Interviewer: A helical glutamate, held by a nanobody loop through backbone and side chain alike, marks this site on an anti-sigma factor antagonist from Promicromonosporaceae.

The target is: MDHDSSSDPGPNSGIASRTTEEATVLTLWGEVDAALREAASDAMAALAGRGTAHPIVLDTRDVTFIDSSGVAFILQVYMLGQETGTSVSLYQPSEAVAEVLEMVGMGGRIPLAEAEPAGRAG

The starting nanobody is: QLQLVESGGGLVQAGGSLRLSCTASGRVAAMGWFRQGPGKEREFVARILWISGITYYADSVKGRFTISRDNAKNTLYLQMNSLKSEDTAVYYCAAQEKLTPGSFLNYDSWGKGTRVTVSS

Backbone model:
């Protein structure tokens, strides 16, 4: 299947959100650091602006590096879930993400999603 | 000094199973299994983060080997199924007392190894 009618390559690192009937999925990839602060702010605004009826899934399987800014974003999402009663889970966290979360005392605190997030974008 | 004691190695026919164990004498942040086959360099097999229980595997063992731990016994396990002659090696238990992200093979303590021989 040839799928190159759009030749715009995506960014090497990023944070994106999508809302499905079943979940709000936040996808993080590449190097997640302070350079992504605008994308992180946009994701938080999207979460805050929508109702909290949907679970939040953090898909971090493609994160290759994460620093304190990136961890702070994940914790902000987790805390939003705690404040609003919305479940937050991790889908297949990369070794980079899992190790840093464990180092900061969050090991085992954010549950793992068992299935790939439903409702893929388009 | 953290001490690691392995057991469970032995001779098994291809297609068979073995379960390795490794008991650590003190607190660990992560543990793993490595192996060294005849004439080869030591290679990564599997790793488990101690608090979360999240696991990582070498491609060559995915679907056949399962790493696990028992926090109460401070013990690491490796269940090896569908064994192949290529799995013949000395298997080493290794531990990290502190996580160091991005560090290759930064394990603080190593066991003496247990031999696994898979016959055809």
């Amino acid at each position: 299947m040839d799928h190159d009618s759009s030749s715009d390559p995506g960014p090497n690192s990023g944070i994106a959100s999508r809302t499905t009937e079943e979940a709000t999925v936040l996808t993080l990839w590449g190097e997640v650091d302070a350079a992504l602060r605008e994308a992180a702010s946009d994701a938080m605004a999207a979460l805050a602006g929508r109702g909290t009826a949907h679970p939040i899934v953090l898909d971090t399987r493609d994160v290759t590096f994460i620093d304190s800014s990136g961890v702070a974003f994940i914790l902000q999402v987790y805390m939003l879930g705690q404040e609003t009663g919305t479940s937050v889970s991790l889908y297949q966290p990369s070794e980079a993400v899992a190790e840093v979360l464990e180092m900061v005392g969050m090991g085992g605190r954010i549950p793992l999603a068992e299935a790939e997030p439903a409702g893929r974008a388009g | 000094q953290l001490q690691l004691v392995e057991s469970g190695g032995g001779l098994v026919q291809a297609g068979g199973s073995l379960r390795l164990s490794c008991t650590a004498s003190g607190r660990v942040a992560a543990m793993g299994w490595f192996r060294q086959g005849p004439g080869k360099e030591r290679e990564f097999v599997a790793r488990i983060l101690w608090i979360s229980g999240i696991t990582y595997y070498a491609d060559s063992v995915k679907g056949r080997f399962t790493i696990s731990r028992d926090n109460a016994k401070n013990t690491l396990y490796l269940q090896m199924n569908s064994l192949k002659s290529e799995d013949t090696a000395v298997y080493y238990c290794a531990a990290q007392e502190k996580l160091t992200p991005g560090s290759f093979l930064n394990y603080d303590s190593w066991g003496k190894g247990t031999r696994v021989t898979v016959s055809s």

How do they meet?

Designer: All structures and outcomes here are model predictions, and experiments might show something different. Numbering runs sequentially along each chain, with no antibody scheme. That glutamate is target Glu102, hydrogen-bonded to binder Trp50, Ile51 and Ser52. Along the same helix, binder Arg47 forms salt bridges with target Glu95 and Glu99, while binder Leu99 and Pro101 cover target Met103.

Interviewer: The opening round swaps binder residues together, Trp50Ser/Tyr56His. What happens?

Designer: The calculation strongly disfavors the pair. Trp50 has a backbone hydrogen bond to target Glu102, and Tyr56 bonds to the backbone of target Pro93 while resting against Ser94 and Glu95. The variant has no reliable pose, and neither swap can be blamed alone.

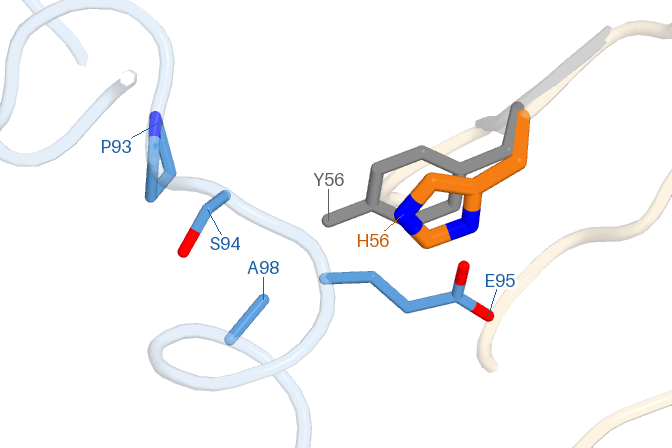
Tyr56His on the earlier pose, with the old side chain gray, the new one orange, and target Pro93, Ser94, Glu95 and Ala98 blue. Throughout, dashed lines are the polar contacts of just the one model drawn; a bond that most other predictions lack is treated as absent in the text.

Interviewer: What about Thr55Ala?

Designer: The modelled interface improves, making this the incumbent, the design that later swaps build on. Neither residue touches the target steadily, so contacts don't explain the gain.

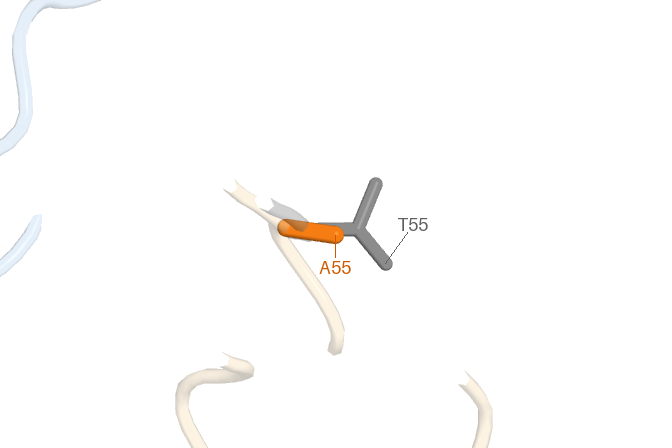
Thr55Ala, with no target residue close enough to draw.

Interviewer: And Ser103Tyr?

Designer: It is predicted to bind far more weakly. The serine only grazes target Glu99, and with tyrosine no dependable pose emerges. There may be too little room for a ring.

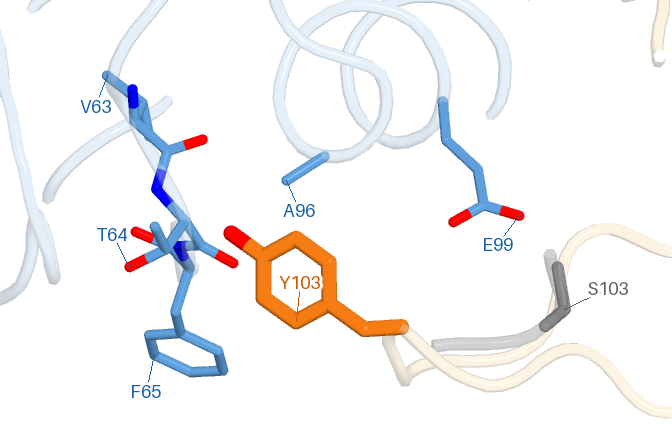
Ser103Tyr on the earlier pose, near target Phe65, Ala96 and Glu99.

Interviewer: How does Leu105Arg fare?

Designer: It is favored by the calculation and joins Ala55 in the incumbent. Neither side chain makes a lasting target contact. Positive charge may suit this acidic surface from a distance, but that is an inference.

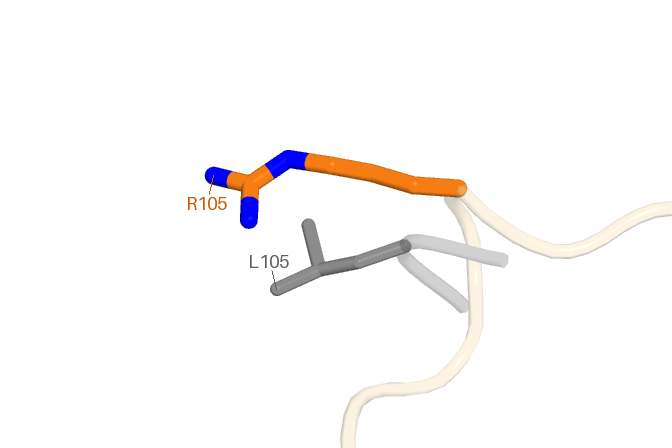
Leu105Arg, with no target residue close enough to draw.

Interviewer: What does Ile51Tyr do?

Designer: The modelled interface deteriorates sharply. Tyrosine keeps the backbone hydrogen bond and packing with target Glu102 but loses isoleucine's contact with target Gly107. A compact, branched side chain probably fits better between that helix and loop.

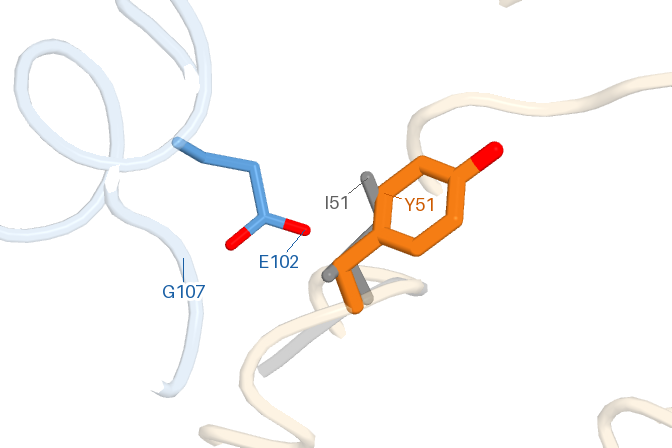
Ile51Tyr beside target Glu102 and Gly107.

Interviewer: And next door, Trp50His?

Designer: Predicted binding is weaker. The backbone hydrogen bond to target Glu102 survives, so the contacts leave this unexplained. Tryptophan might help shape the binder's loop.

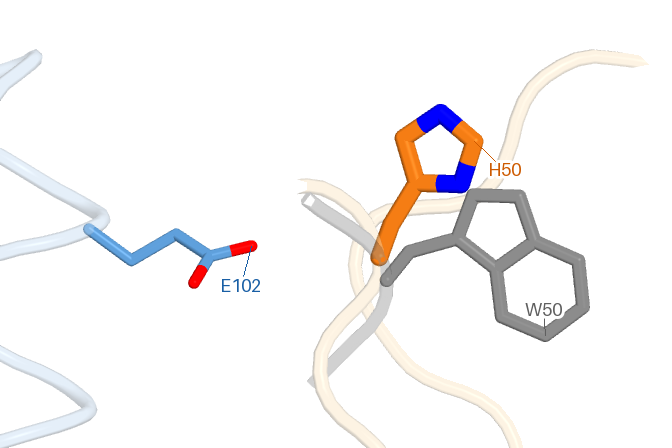
Trp50His beside target Glu102.

Interviewer: The next round is Leu99Tyr.

Designer: That is heavily disfavored by the calculation. Both residues lie against target Glu102 and Met103, so no partner is lost. Perhaps leucine's aliphatic shape matches the methionine better than a broad ring with a polar tip.

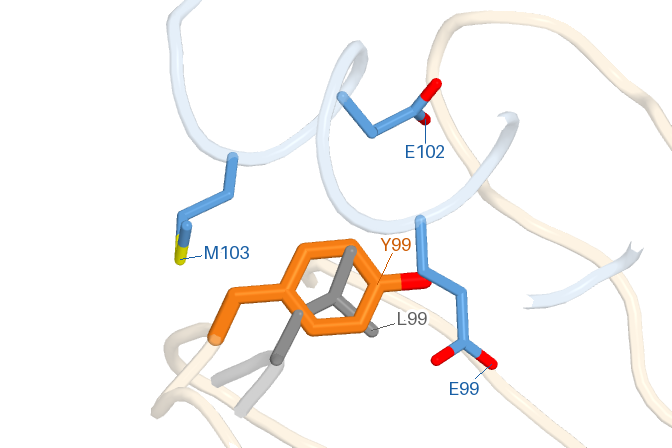
Leu99Tyr with target Glu99, Glu102 and Met103.

Interviewer: What comes of Leu49Asp/Thr100Arg?

Designer: Much weaker predicted binding. Leu49 sits against target Ala98 and Glu99, and Thr100 brushes target Glu99 and Met103, but the variant cannot be placed with confidence. Aspartate could be repelled by the glutamates, though its effect can't be separated from the arginine's.

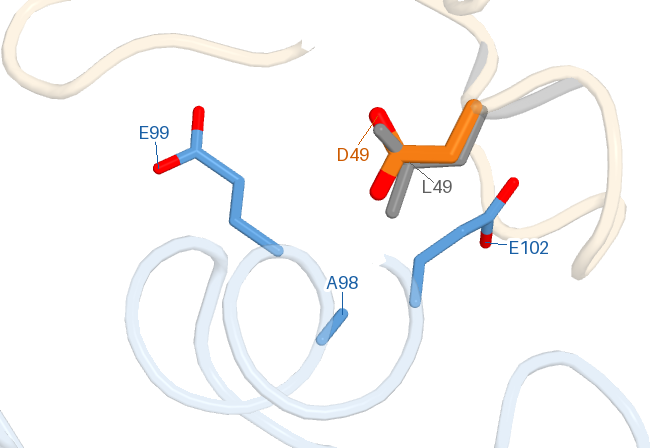
Leu49Asp on the earlier pose, with target Ala98, Glu99 and Glu102.

Interviewer: How about Gly102Ile?

Designer: The modelled interface deteriorates badly. The glycine lightly touches target Glu99, whereas isoleucine finds no steady partner. So small a contact hardly explains the loss; the binder's loop may need glycine's flexibility or small size.

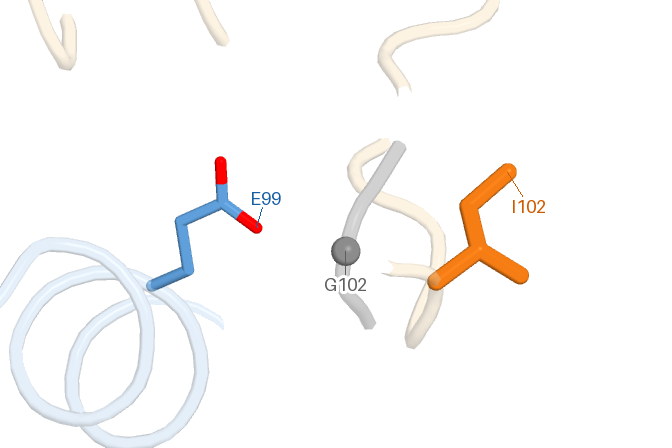
Gly102Ile near target Glu99.

Interviewer: And Arg47Tyr?

Designer: The calculation disfavors it by a wide margin. Arginine pairs with target Glu95 and Glu99, about a helical turn apart, and also leans on the latter. Neutral tyrosine cannot make those salt bridges, which plausibly explains why no convincing pose remains.

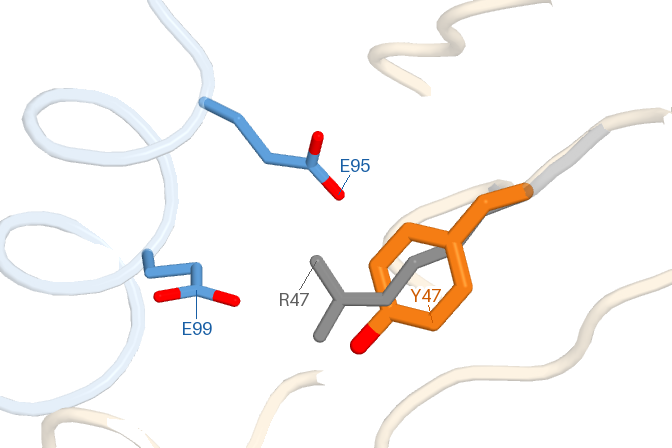
Arg47Tyr on the earlier pose, facing target Glu95 and Glu99.

Interviewer: What happens with Ala55Thr?

Designer: This reversal is predicted to bind more weakly, so Ala55 stays. Again neither residue holds the target. Both directions agree, suggesting an indirect effect, perhaps on how binder Ile54 and Tyr56 are presented.

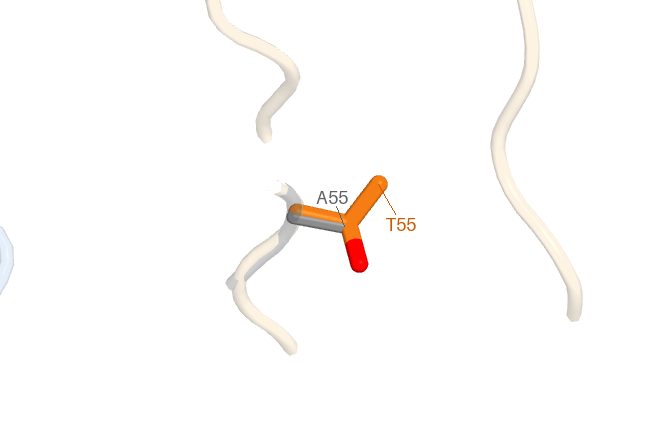
Ala55Thr, with no target residue close enough to draw.

Interviewer: Then comes Ile51Gly/Tyr56Met.

Designer: The pair is disfavored by the calculation. Glycine retains the backbone bond to target Glu102 but gives up packing there and on target Gly107. In the incumbent, Tyr56 bonds to the backbone of target Pro93 and Ser94 and lies across Ser94, Glu95 and Ala98; methionine keeps only the Glu95 contact. Elsewhere, binder Ser52 loses its side-chain bond to target Glu102, while binder Arg105 gains a salt bridge with target Glu99, apparently too little to compensate.

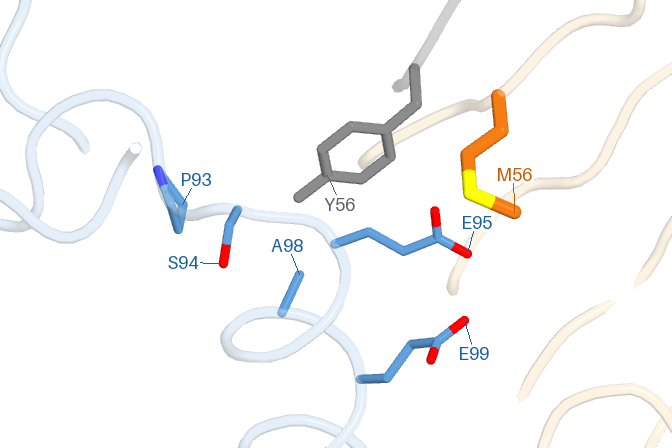
Tyr56Met with target Pro93, Ser94, Glu95, Ala98 and Glu99.

Interviewer: What about Leu49Lys/Trp50His?

Designer: Predicted binding falls steeply. Leu49's packing on target Ala98 and Glu99 and Trp50's backbone bond to target Glu102 give way to an uncertain pose. His50 alone costs less, so lysine probably adds to the damage. Even amid glutamates, this position may need a hydrophobic side chain.

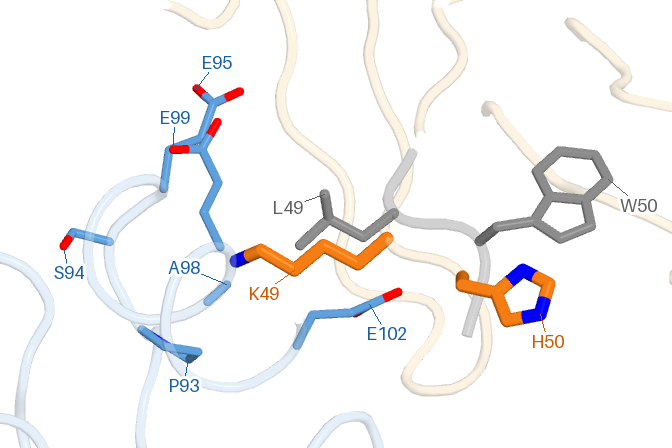
Leu49Lys/Trp50His on the earlier pose, with target Glu95, Ala98, Glu99 and Glu102.

Interviewer: And Tyr56Trp?

Designer: The modelled interface deteriorates. Tryptophan still rests on target Glu95 and Ala98, but loses the packing on Ser94 and the hydrogen bonds to the Pro93 and Ser94 backbone. That suggests tyrosine's hydroxyl matters as well as its ring.

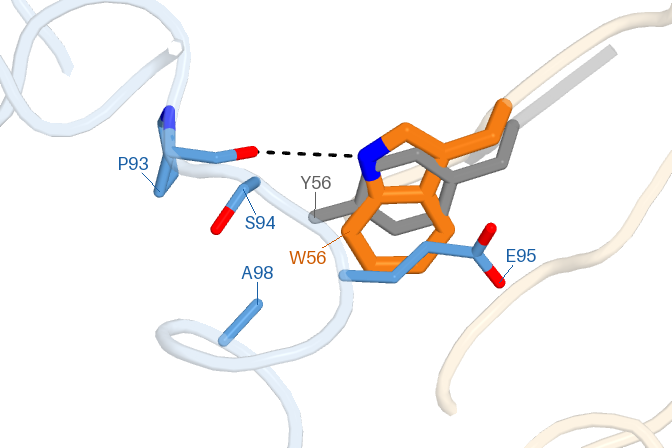
Tyr56Trp with target Pro93, Ser94, Glu95 and Ala98.

Interviewer: How does the round with Ser52Lys go?

Designer: It is predicted to bind much more weakly. Serine bonds to target Glu102 through both backbone and hydroxyl, and nestles against target Gly107. Lysine yields no trustworthy pose, probably because it is too long for that spot despite its complementary charge.

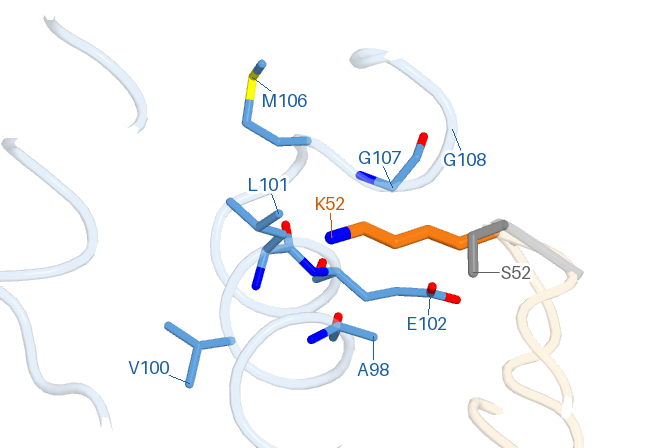
Ser52Lys on the earlier pose, near target Leu101, Glu102, Gly107 and Gly108.

Interviewer: What does Thr100Val/Phe104His do?

Designer: This variant is predicted to bind more tightly and becomes the incumbent. Threonine skims target Glu99 and Met103, valine only Glu99. Histidine lies against target Glu95, as phenylalanine does. A polar ring might suit that glutamate better, but the contacts change little and neither swap can take the credit alone.

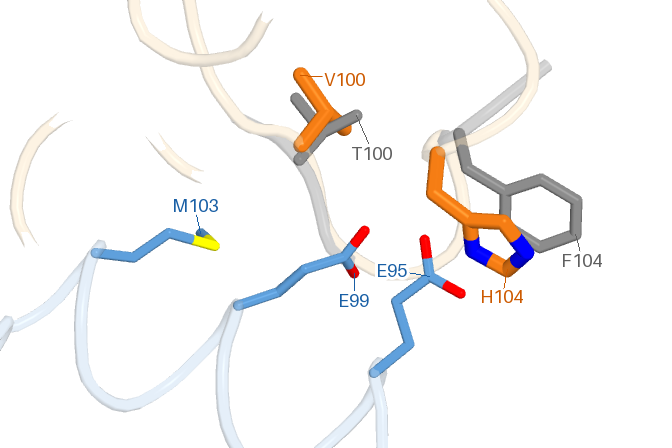
Thr100Val/Phe104His with target Glu95, Glu99 and Met103.

Interviewer: And Pro101Gln?

Designer: Predicted binding is essentially unchanged, and the incumbent keeps proline. Glutamine trades proline's contact with target Met103 for packing on target Phe65, Ile66 and Val100, plus a hydrogen bond to the Ile66 backbone. Those gains may merely offset the lost contact and rigidity.

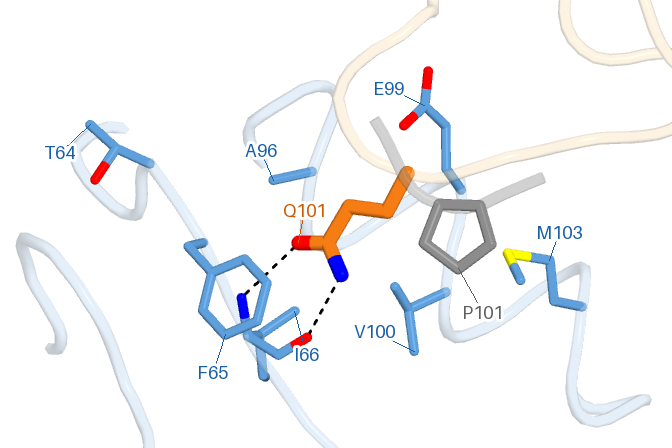
Pro101Gln with target Phe65, Ile66, Val100 and Met103.

Interviewer: Where does that leave the design?

Designer: The best overall carries Thr55Ala/Thr100Val/Phe104His/Leu105Arg. It has a confidently modelled interface and is predicted to bind far more tightly than the start.

Its sequence is: QLQLVESGGGLVQAGGSLRLSCTASGRVAAMGWFRQGPGKEREFVARILWISGIAYYADSVKGRFTISRDNAKNTLYLQMNSLKSEDTAVYYCAAQEKLVPGSHRNYDSWGKGTRVTVSS

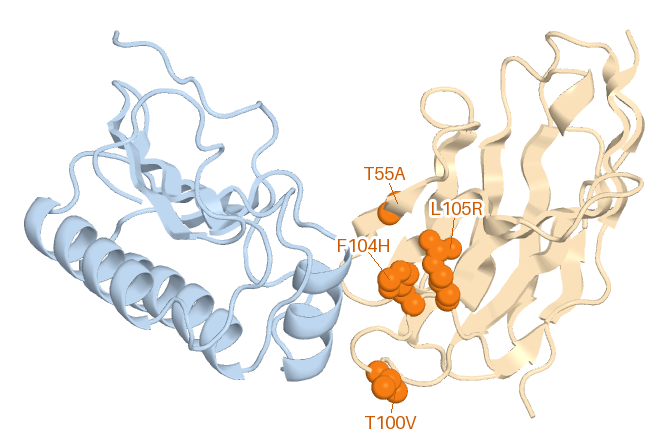
The final complex, with the target pale blue, the binder pale orange and side chains that differ from the start as orange spheres.

Interviewer: So what does this target want from a binder?

Designer: The predictions favor a close fit along its acidic helix. Binder Arg47 supplies positive charge for target Glu95 and Glu99. The backbone of binder residues 50 to 52 holds target Glu102, preferably with tryptophan at 50, branched isoleucine at 51 and serine's small hydroxyl at 52. Binder Tyr56 provides a ring and a hydroxyl for the target loop at Pro93 and Ser94. Aliphatic Leu49, Ile54 and Leu99 cover target Ala98, Leu112 and Met103, respectively.

The computed gains lie around that core, with binder Ala55, Arg105 and the Val100/His104 pair, while position 101 accepts proline or glutamine. The predictions argue against bulk at binder positions 102 and 103 and against tyrosine at 47, 51 or 99. They also discourage lysine at 52 and, less certainly, either charge at 49: even on an acidic target, a positive side chain seems to help only where it fits.